# Nanobody mutations against a clostridial ACT domain-containing protein

Target, an ACT domain-containing protein from Clostridia: MAIKQLTVFIQNKKGSVASVTEILSKNNVNLRALSIAETQDFGILRIVVNDNQTAEKVLTENGYLIKNIDIVGVKIGDEPGQLTSALNVLDYAGINVEYLYAFMARTEKHAYVVLRVEENEEAECVLTNAGFKLITQADVDKL

Starting nanobody (both chains are numbered sequentially): DVQLVESGGGLVQPGGSLRLSCAASESIENVLYDAWYRQGPGEQRELVAVIESNGDSAYADSVKGRFTISRDNAKNMVYLLMSNLRPEDTAVYYCNRGSGGPWGQGTQVTVSS

Predicted structure:
Amino acid sequence: MAIKQLTVFIQNKKGSVASVTEILSKNNVNLRALSIAETQDFGILRIVVNDNQTAEKVLTENGYLIKNIDIVGVKIGDEPGQLTSALNVLDYAGINVEYLYAFMARTEKHAYVVLRVEENEEAECVLTNAGFKLITQADVDKL
Amino acid sequence: DVQLVESGGGLVQPGGSLRLSCAASESIENVLYDAWYRQGPGEQRELVAVIESNGDSAYADSVKGRFTISRDNAKNMVYLLMSNLRPEDTAVYYCNRGSGGPWGQGTQVTVSS
Repeated sequence: MAIKQLTVFIQNKKGSVASVTEILSKNNVNLRALSIAETQDFGILRIVVNDNQTAEKVLTENGYLIKNIDIVGVKIGDEPGQLTSALNVLDYAGINVEYLYAFMARTEKHAYVVLRVEENEEAECVLTNAGFKLITQADVDKL
Repeated sequence: DVQLVESGGGLVQPGGSLRLSCAASESIENVLYDAWYRQGPGEQRELVAVIESNGDSAYADSVKGRFTISRDNAKNMVYLLMSNLRPEDTAVYYCNRGSGGPWGQGTQVTVSS
């Protein structure tokens, strides 16, 4: 049920993110979600794309160190407190959320977020039991 | 500024192993990731291995399956275990933790038959 995230290790300098997005664009890969974490010199660019295999290949060919991981995607209603409710459900179950970020696209009634947790199956079970809908890779492709 | 000192390089035959060490002058907590880079003769410095704060690691395709990065926070050390070395691995190896400090002197690894 998990979706794929590419983790790209970059230097935190002028043009680093733009270079990655340019390579993806030239190879017809669409970004669905992204986030950056950085220190003074380093960055971690986390991306969800519509064509993970192509993205990994072209970024590797361009000298980037890439890690591919499974990440939990969840559909959030457009009412106040829906994200908080999902996070509280995970917290009550003792599941630490290492990081999260949102998809760039959303519908009128829904937003989409991804969550990094230690045990994906546990988090997926807890969220679905609480009534949340998970995102599949097919959903990522349609956004 | 945290100072980094690389060691453990040397001359080794193809197929051999080395363990590189990176000593930091201060605690190495609260970093995004620790990294090993290498620079071959006449080449640009390239990233070969990382270990993230959560302990996850990643490797360049050229070293995958042969190199292992590890970290010992209690000793302020980062290691690179290099196995099944090839002549193409010949380079000066540098560690870095993205803290804004200068690069260390590096440690030379030479793989020759």

All structures and binding outcomes here were predicted computationally, and none was measured.

## The binder's loops around target F9 and F42

Round 1 made Y33E, E52Q and G98R in the binder. Y33, in CDR1, lay against target F9, F42 and I44 and hydrogen-bonded to the I10 backbone. E52, in CDR2, touched target F9 and formed a salt bridge with K67, while the backbone of G98, in CDR3, hydrogen-bonded to target T39. The variant was predicted to bind far worse than the starting design, which remained the running best. It had no reliable pose, but a charge among hydrophobic side chains and a lost salt bridge were both plausible costs.

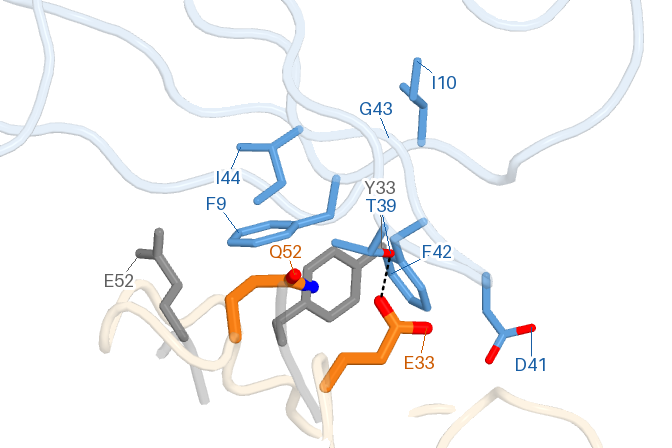
Y33E and E52Q near target F9, F42 and I44, with old side chains in gray, new ones in orange and target residues in blue. The close-ups each come from a single predicted structure, whose polar contacts are dashed; the text counts only contacts that most of the models share.

Round 2 tried Y33P and E52D, replacing the same tyrosine and glutamate around target F9. Predicted affinity fell sharply, and the binder could not be placed with confidence. Proline may have distorted CDR1, and aspartate kept the charge but with a shorter reach.

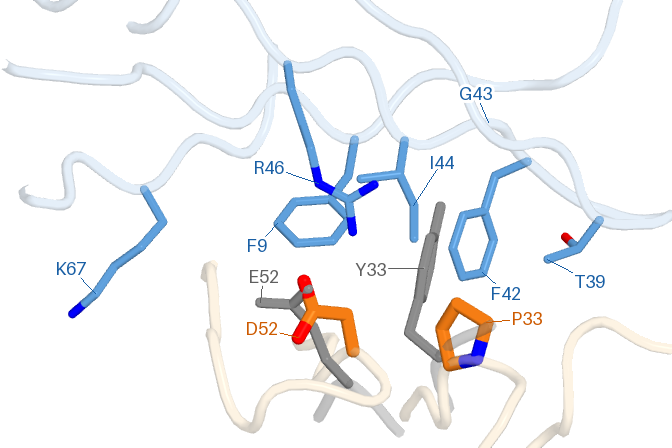
Y33P and E52D near target F9, F42, I44 and K67.

Round 3 combined Y33R and E52D with N54G, which removed a CDR2 side chain that rested on target E98 and hydrogen-bonded to it. With these in place, the binder was predicted to fall far short of the running best. No dependable structure emerged, though arginine seemed an awkward partner for the hydrophobic patch.

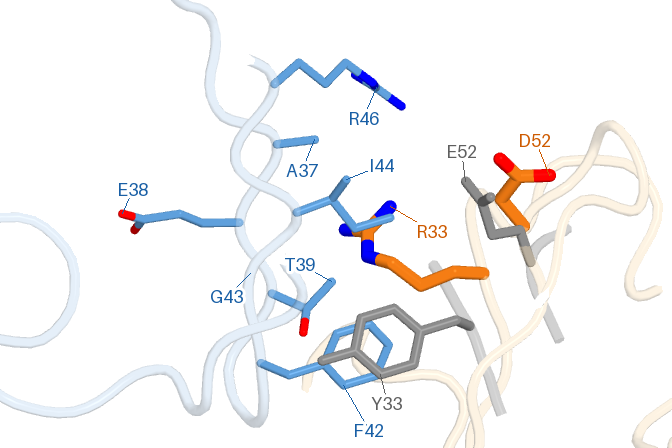
Y33R and E52D near target F42, I44 and R46.

Round 4 made E52K, N54F and G100L. E52 had paired with target K67, N54 with target E98, and the backbone of G100, in CDR3, had hydrogen-bonded to target D41. Taken together, the three appeared to strongly disfavor binding in the prediction. The pose was uncertain, but a lysine facing target K67 could have turned attraction into repulsion.

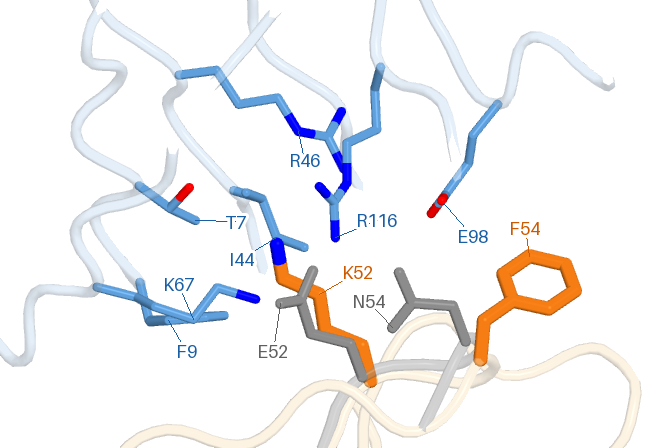
E52K and N54F laid onto the earlier design's pose, near target F9, K67, E98 and R116.

Round 5 tried Y33N, D56N and G98I. Besides the tyrosine on the hydrophobic patch and the glycine at target T39, this replaced a CDR2 aspartate that bridged to target K67 and R116. The variant was predicted to bind much more weakly, with no trustworthy pose. Neutralizing D56 would have removed both salt bridges, though its share of the loss was unknown.

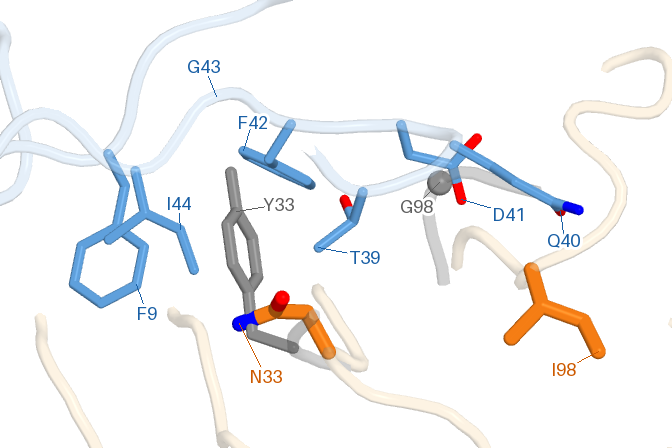
Y33N and G98I near target F9, T39, F42 and I44.

## CDR3 and the edges of the hydrophobic patch

Round 6 made Y59V and N96K. Y59, in CDR2, only grazed target L65, and N96, in CDR3, sat against target F42. Predicted affinity did not move appreciably, and the running best stayed. V59 still grazed L65, while K96 formed a salt bridge with target D41. Binder V50, E52 and D61 gained contact with target F42, I44 and T60, respectively. However, binder Y33 lost target F9 and its bond to I10, and binder Y37 lost F42, so gains and losses may have cancelled.

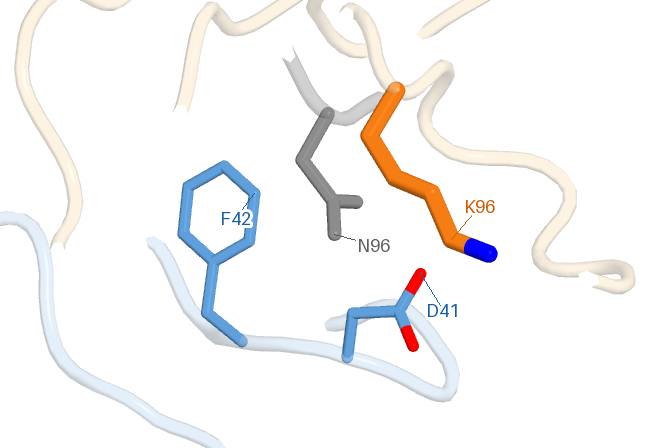
N96K near target D41 and F42.

Round 7 paired L32M with G98R. L32, in CDR1, nestled against target A37, E38, T39 and I44, and G98 held the backbone bond to T39. The binder was predicted to badly underperform the running best, and its position was unresolved. All three variants that replaced G98 had now fared poorly, hinting that the loop needed glycine's small size or flexibility, although each carried other mutations.

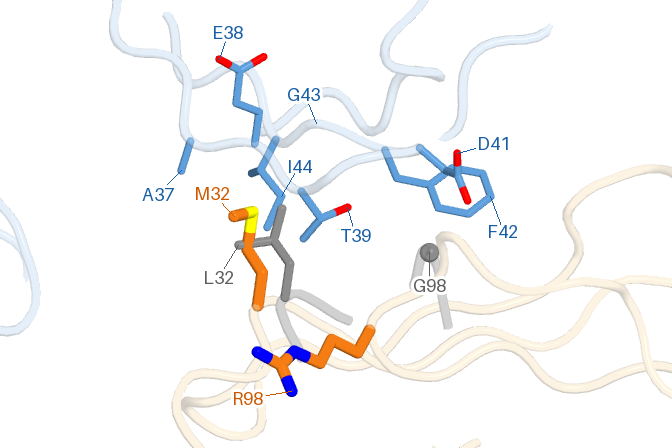
L32M and G98R near target A37, E38, T39 and I44.

Round 8 tried A35I and E52P. A35, in CDR1, touched target F42, and E52 lay on F9 and paired with K67. As a pair, these were predicted to weaken binding greatly. Without a credible pose, I could only suspect that isoleucine crowded F42 or that proline strained CDR2.

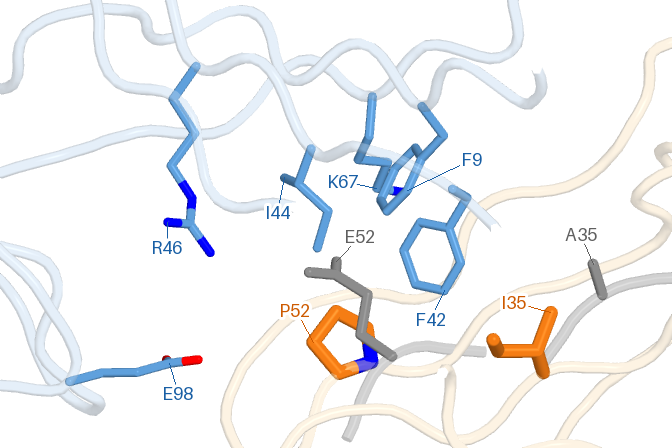
A35I and E52P near target F9, F42 and K67.

## CDR2 at target E98 and R116, and the residues around F42

Round 9 made N54L and S57A in CDR2. N54 had its hydrogen bond to target E98, while S57 only brushed target K67. The variant was predicted to bind better and became the running best. L54 spread across target E98, Y99 and R116, and A57 remained marginal. Binder Y37 gained a hydrogen bond to target Q11, E52 a salt bridge to R116, and A58 contact with I66. Meanwhile, binder A35 and Y37 lost target F42, and D56 lost K67. Leucine probably suited the tyrosine ring and the aliphatic stems of the charged residues, though it was not tested alone.

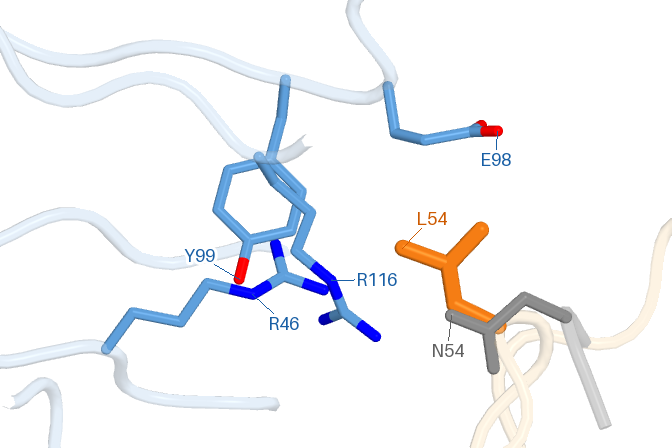
N54L near target E98, Y99 and R116.

Round 10 added Y33A, S99E and G100N. Y33 still held target F9, F42, I44 and the I10 backbone. In CDR3, S99 skimmed target D41 and F42, and G100 no longer had a steady contact. Predicted affinity moved upward, and all three were carried forward. A33 touched only F42, binder E99 skimmed target Q40 and D41, and N100 grazed Q40. Binder A35, L47 and V50 all gained contact with F42, suggesting that removing the tyrosine let that ring settle among them. Alanine could make this room without the charge, polarity or backbone constraint of the earlier replacements, although those had come with different companion mutations.

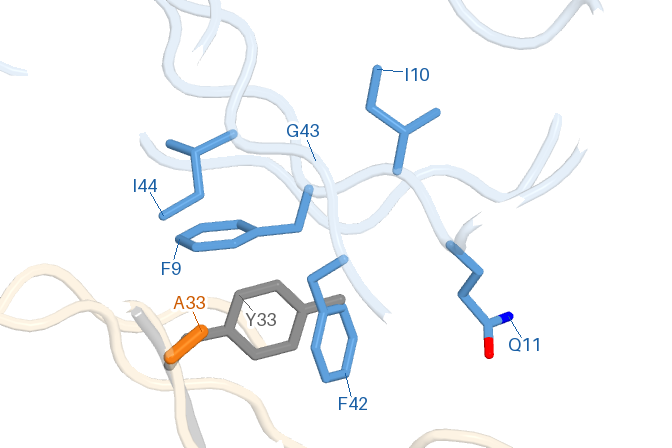
Y33A near target F9, I10, F42 and I44.

Round 11 tried V50L and N96R. V50, in CDR2, lay against target F9, F42 and L65, while N96 now hardly reached target D41. With both in place, the binder was predicted to trail the running best by a wide margin. R96 formed a salt bridge with D41, and binder N100 gained contact with target Q40. L50 kept F9 and F42 but lost L65, and binder L47 lost F42. The longer leucine may have disturbed a close fit that the salt bridge could not make up for.

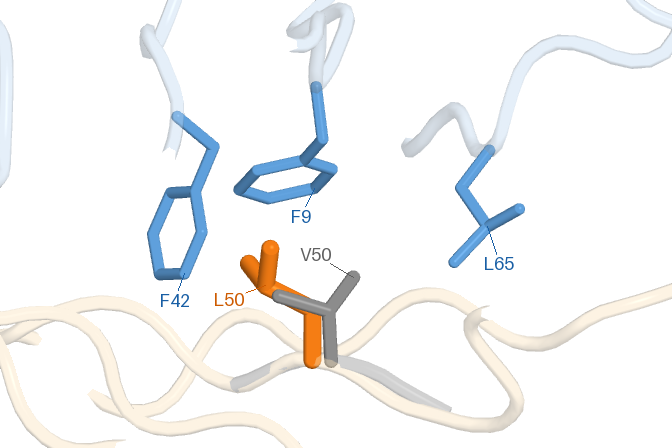
V50L near target F9, F42 and L65.

Round 12 made L54E and Y59R, replacing the leucine on target E98, Y99 and R116 and the tyrosine at the fringe of L65. Together they appeared highly unfavorable for predicted binding. R59 was just as peripheral as the tyrosine. E54 still touched E98 and Y99, but it lost R116 and put a negative charge beside that of E98, making repulsion a likely cause.

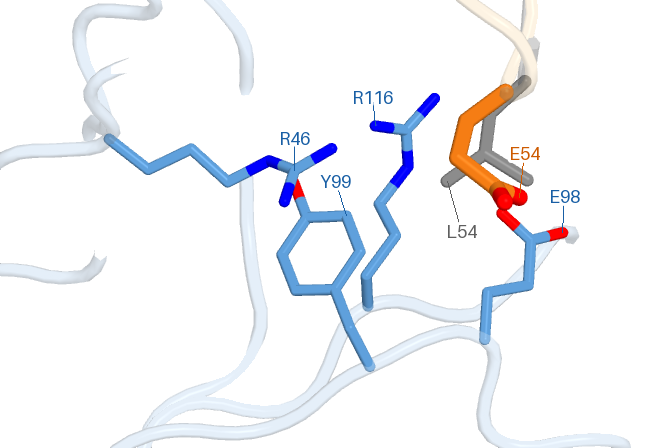
L54E near target E98, Y99 and R116.

## The small side chains and CDR2 over target F9

Round 13 introduced A35W, V50W and A58W. A35 touched target F42, V50 touched F9, F42 and L65, and A58, in CDR2, touched F9, L65 and I66. The variant was predicted to bind far worse, and no convincing complex formed. Three tryptophans were probably too bulky for spaces that alanine and valine had filled.

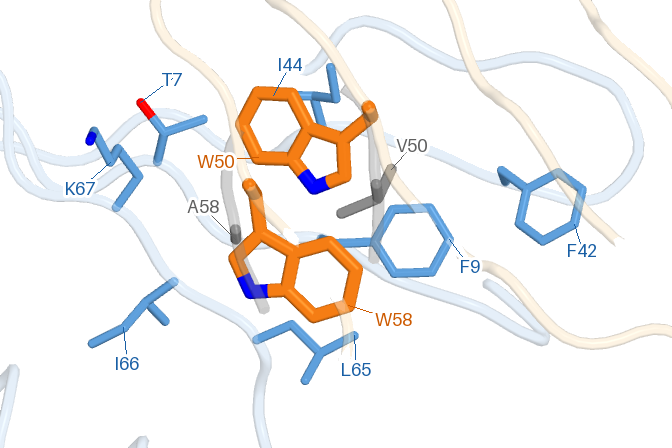
V50W and A58W near target F9, F42, L65 and I66.

Round 14 combined E52K and G98D. E52 rested on target F9 and now paired with R116, while G98 lightly touched target T39, Q40 and D41. Predicted affinity dropped steeply, leaving no reliable pose. Each mutation could have brought like charges together, K52 with target R116 and D98 with target D41.

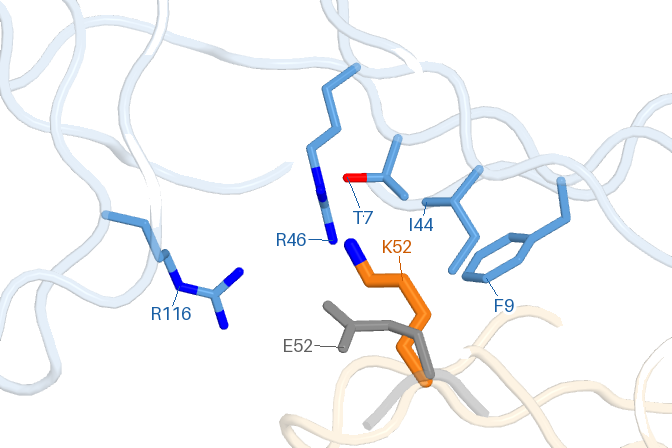
E52K laid onto the earlier design's pose, near target F9, R46 and R116.

Round 15 tried V50L with L54S, changing the valine on target F9, F42 and L65 and the leucine on target E98, Y99 and R116. The binder was predicted to perform far below the running best. S54 made only glancing contact with E98 and R116. As in round 11, L50 lost target L65 and binder L47 lost F42. Binder A58 also lost target I66, and E52 traded R116 for a salt bridge with R46 and contact with I44. Poorer packing at both mutated sites was a reasonable explanation.

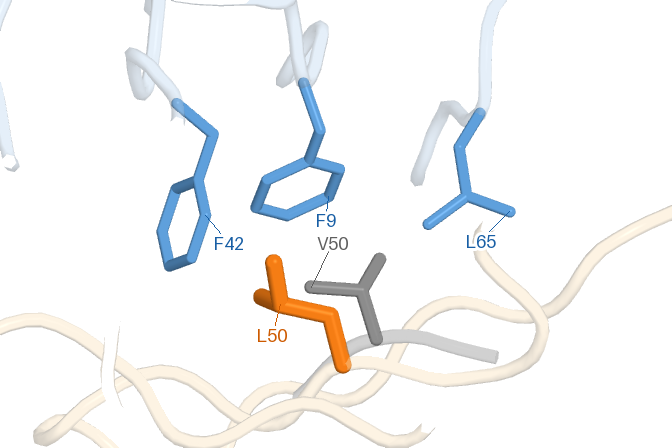
V50L near target F9, F42 and L65.

Round 16 made E29A and E52S. E29, in CDR1, had no consistent target contact, while E52 lay on target F9 and bridged to R116. Taken together, they appeared to favor binding in the prediction, and both were kept. A29 stayed clear of the target, and S52 retained F9 without the salt bridge. Binder Y37 and E99 both settled against target Q11, with E99 adding a hydrogen bond. A small, neutral serine may have allowed this shift in a way that glutamine, aspartate, lysine or proline would not, but the contacts did not establish which mutation was responsible.

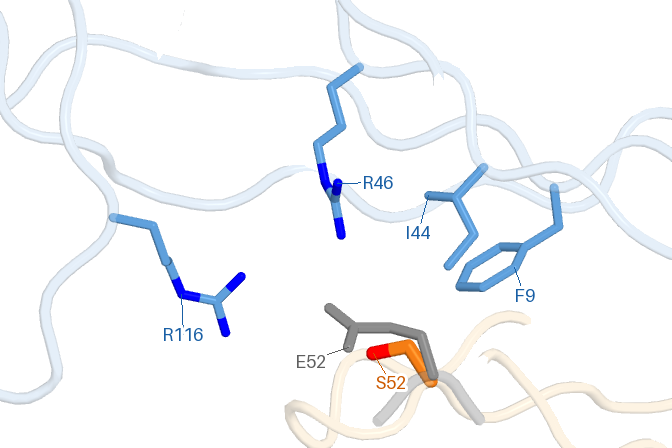
E52S near target F9, I44, R46 and R116.

## The whole interface

The best design overall came from round 16. It carried E29A, Y33A, E52S, N54L, S57A, S99E and G100N, had a confidently modelled interface, and was predicted to bind far better than the start.

Its sequence: DVQLVESGGGLVQPGGSLRLSCAASESIANVLADAWYRQGPGEQRELVAVISSLGDAAYADSVKGRFTISRDNAKNMVYLLMSNLRPEDTAVYYCNRGENGPWGQGTQVTVSS

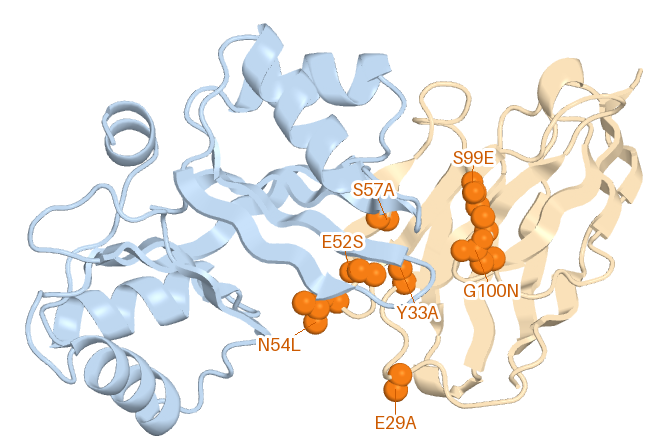
The final complex, with the target in pale blue, the binder in pale orange and side chains that differ from the start as orange spheres.

The predictions favored a compact, mostly hydrophobic surface over target F9, F42 and L65, supplied by binder A33, A35, V50, A58 and framework L47, with a small serine at 52. Binder L32 covered the neighboring stretch from target A37 to T39, along with I44. Across target E98, Y99 and R116, they favored leucine at binder 54, with D56 keeping a salt bridge to R116. Target Q11 took hydrogen bonds from binder Y37 and E99.

The predictions went against variants with larger side chains at binder 35, 50 or 58, charge or proline at 33, lysine at 52, glutamate or serine at 54, or any replacement tried for G98. Every round changed several residues, so these preferences remained inferences. Extra salt bridges to target D41 came with no predicted gain, and close packing around F9 and F42 appeared to matter more.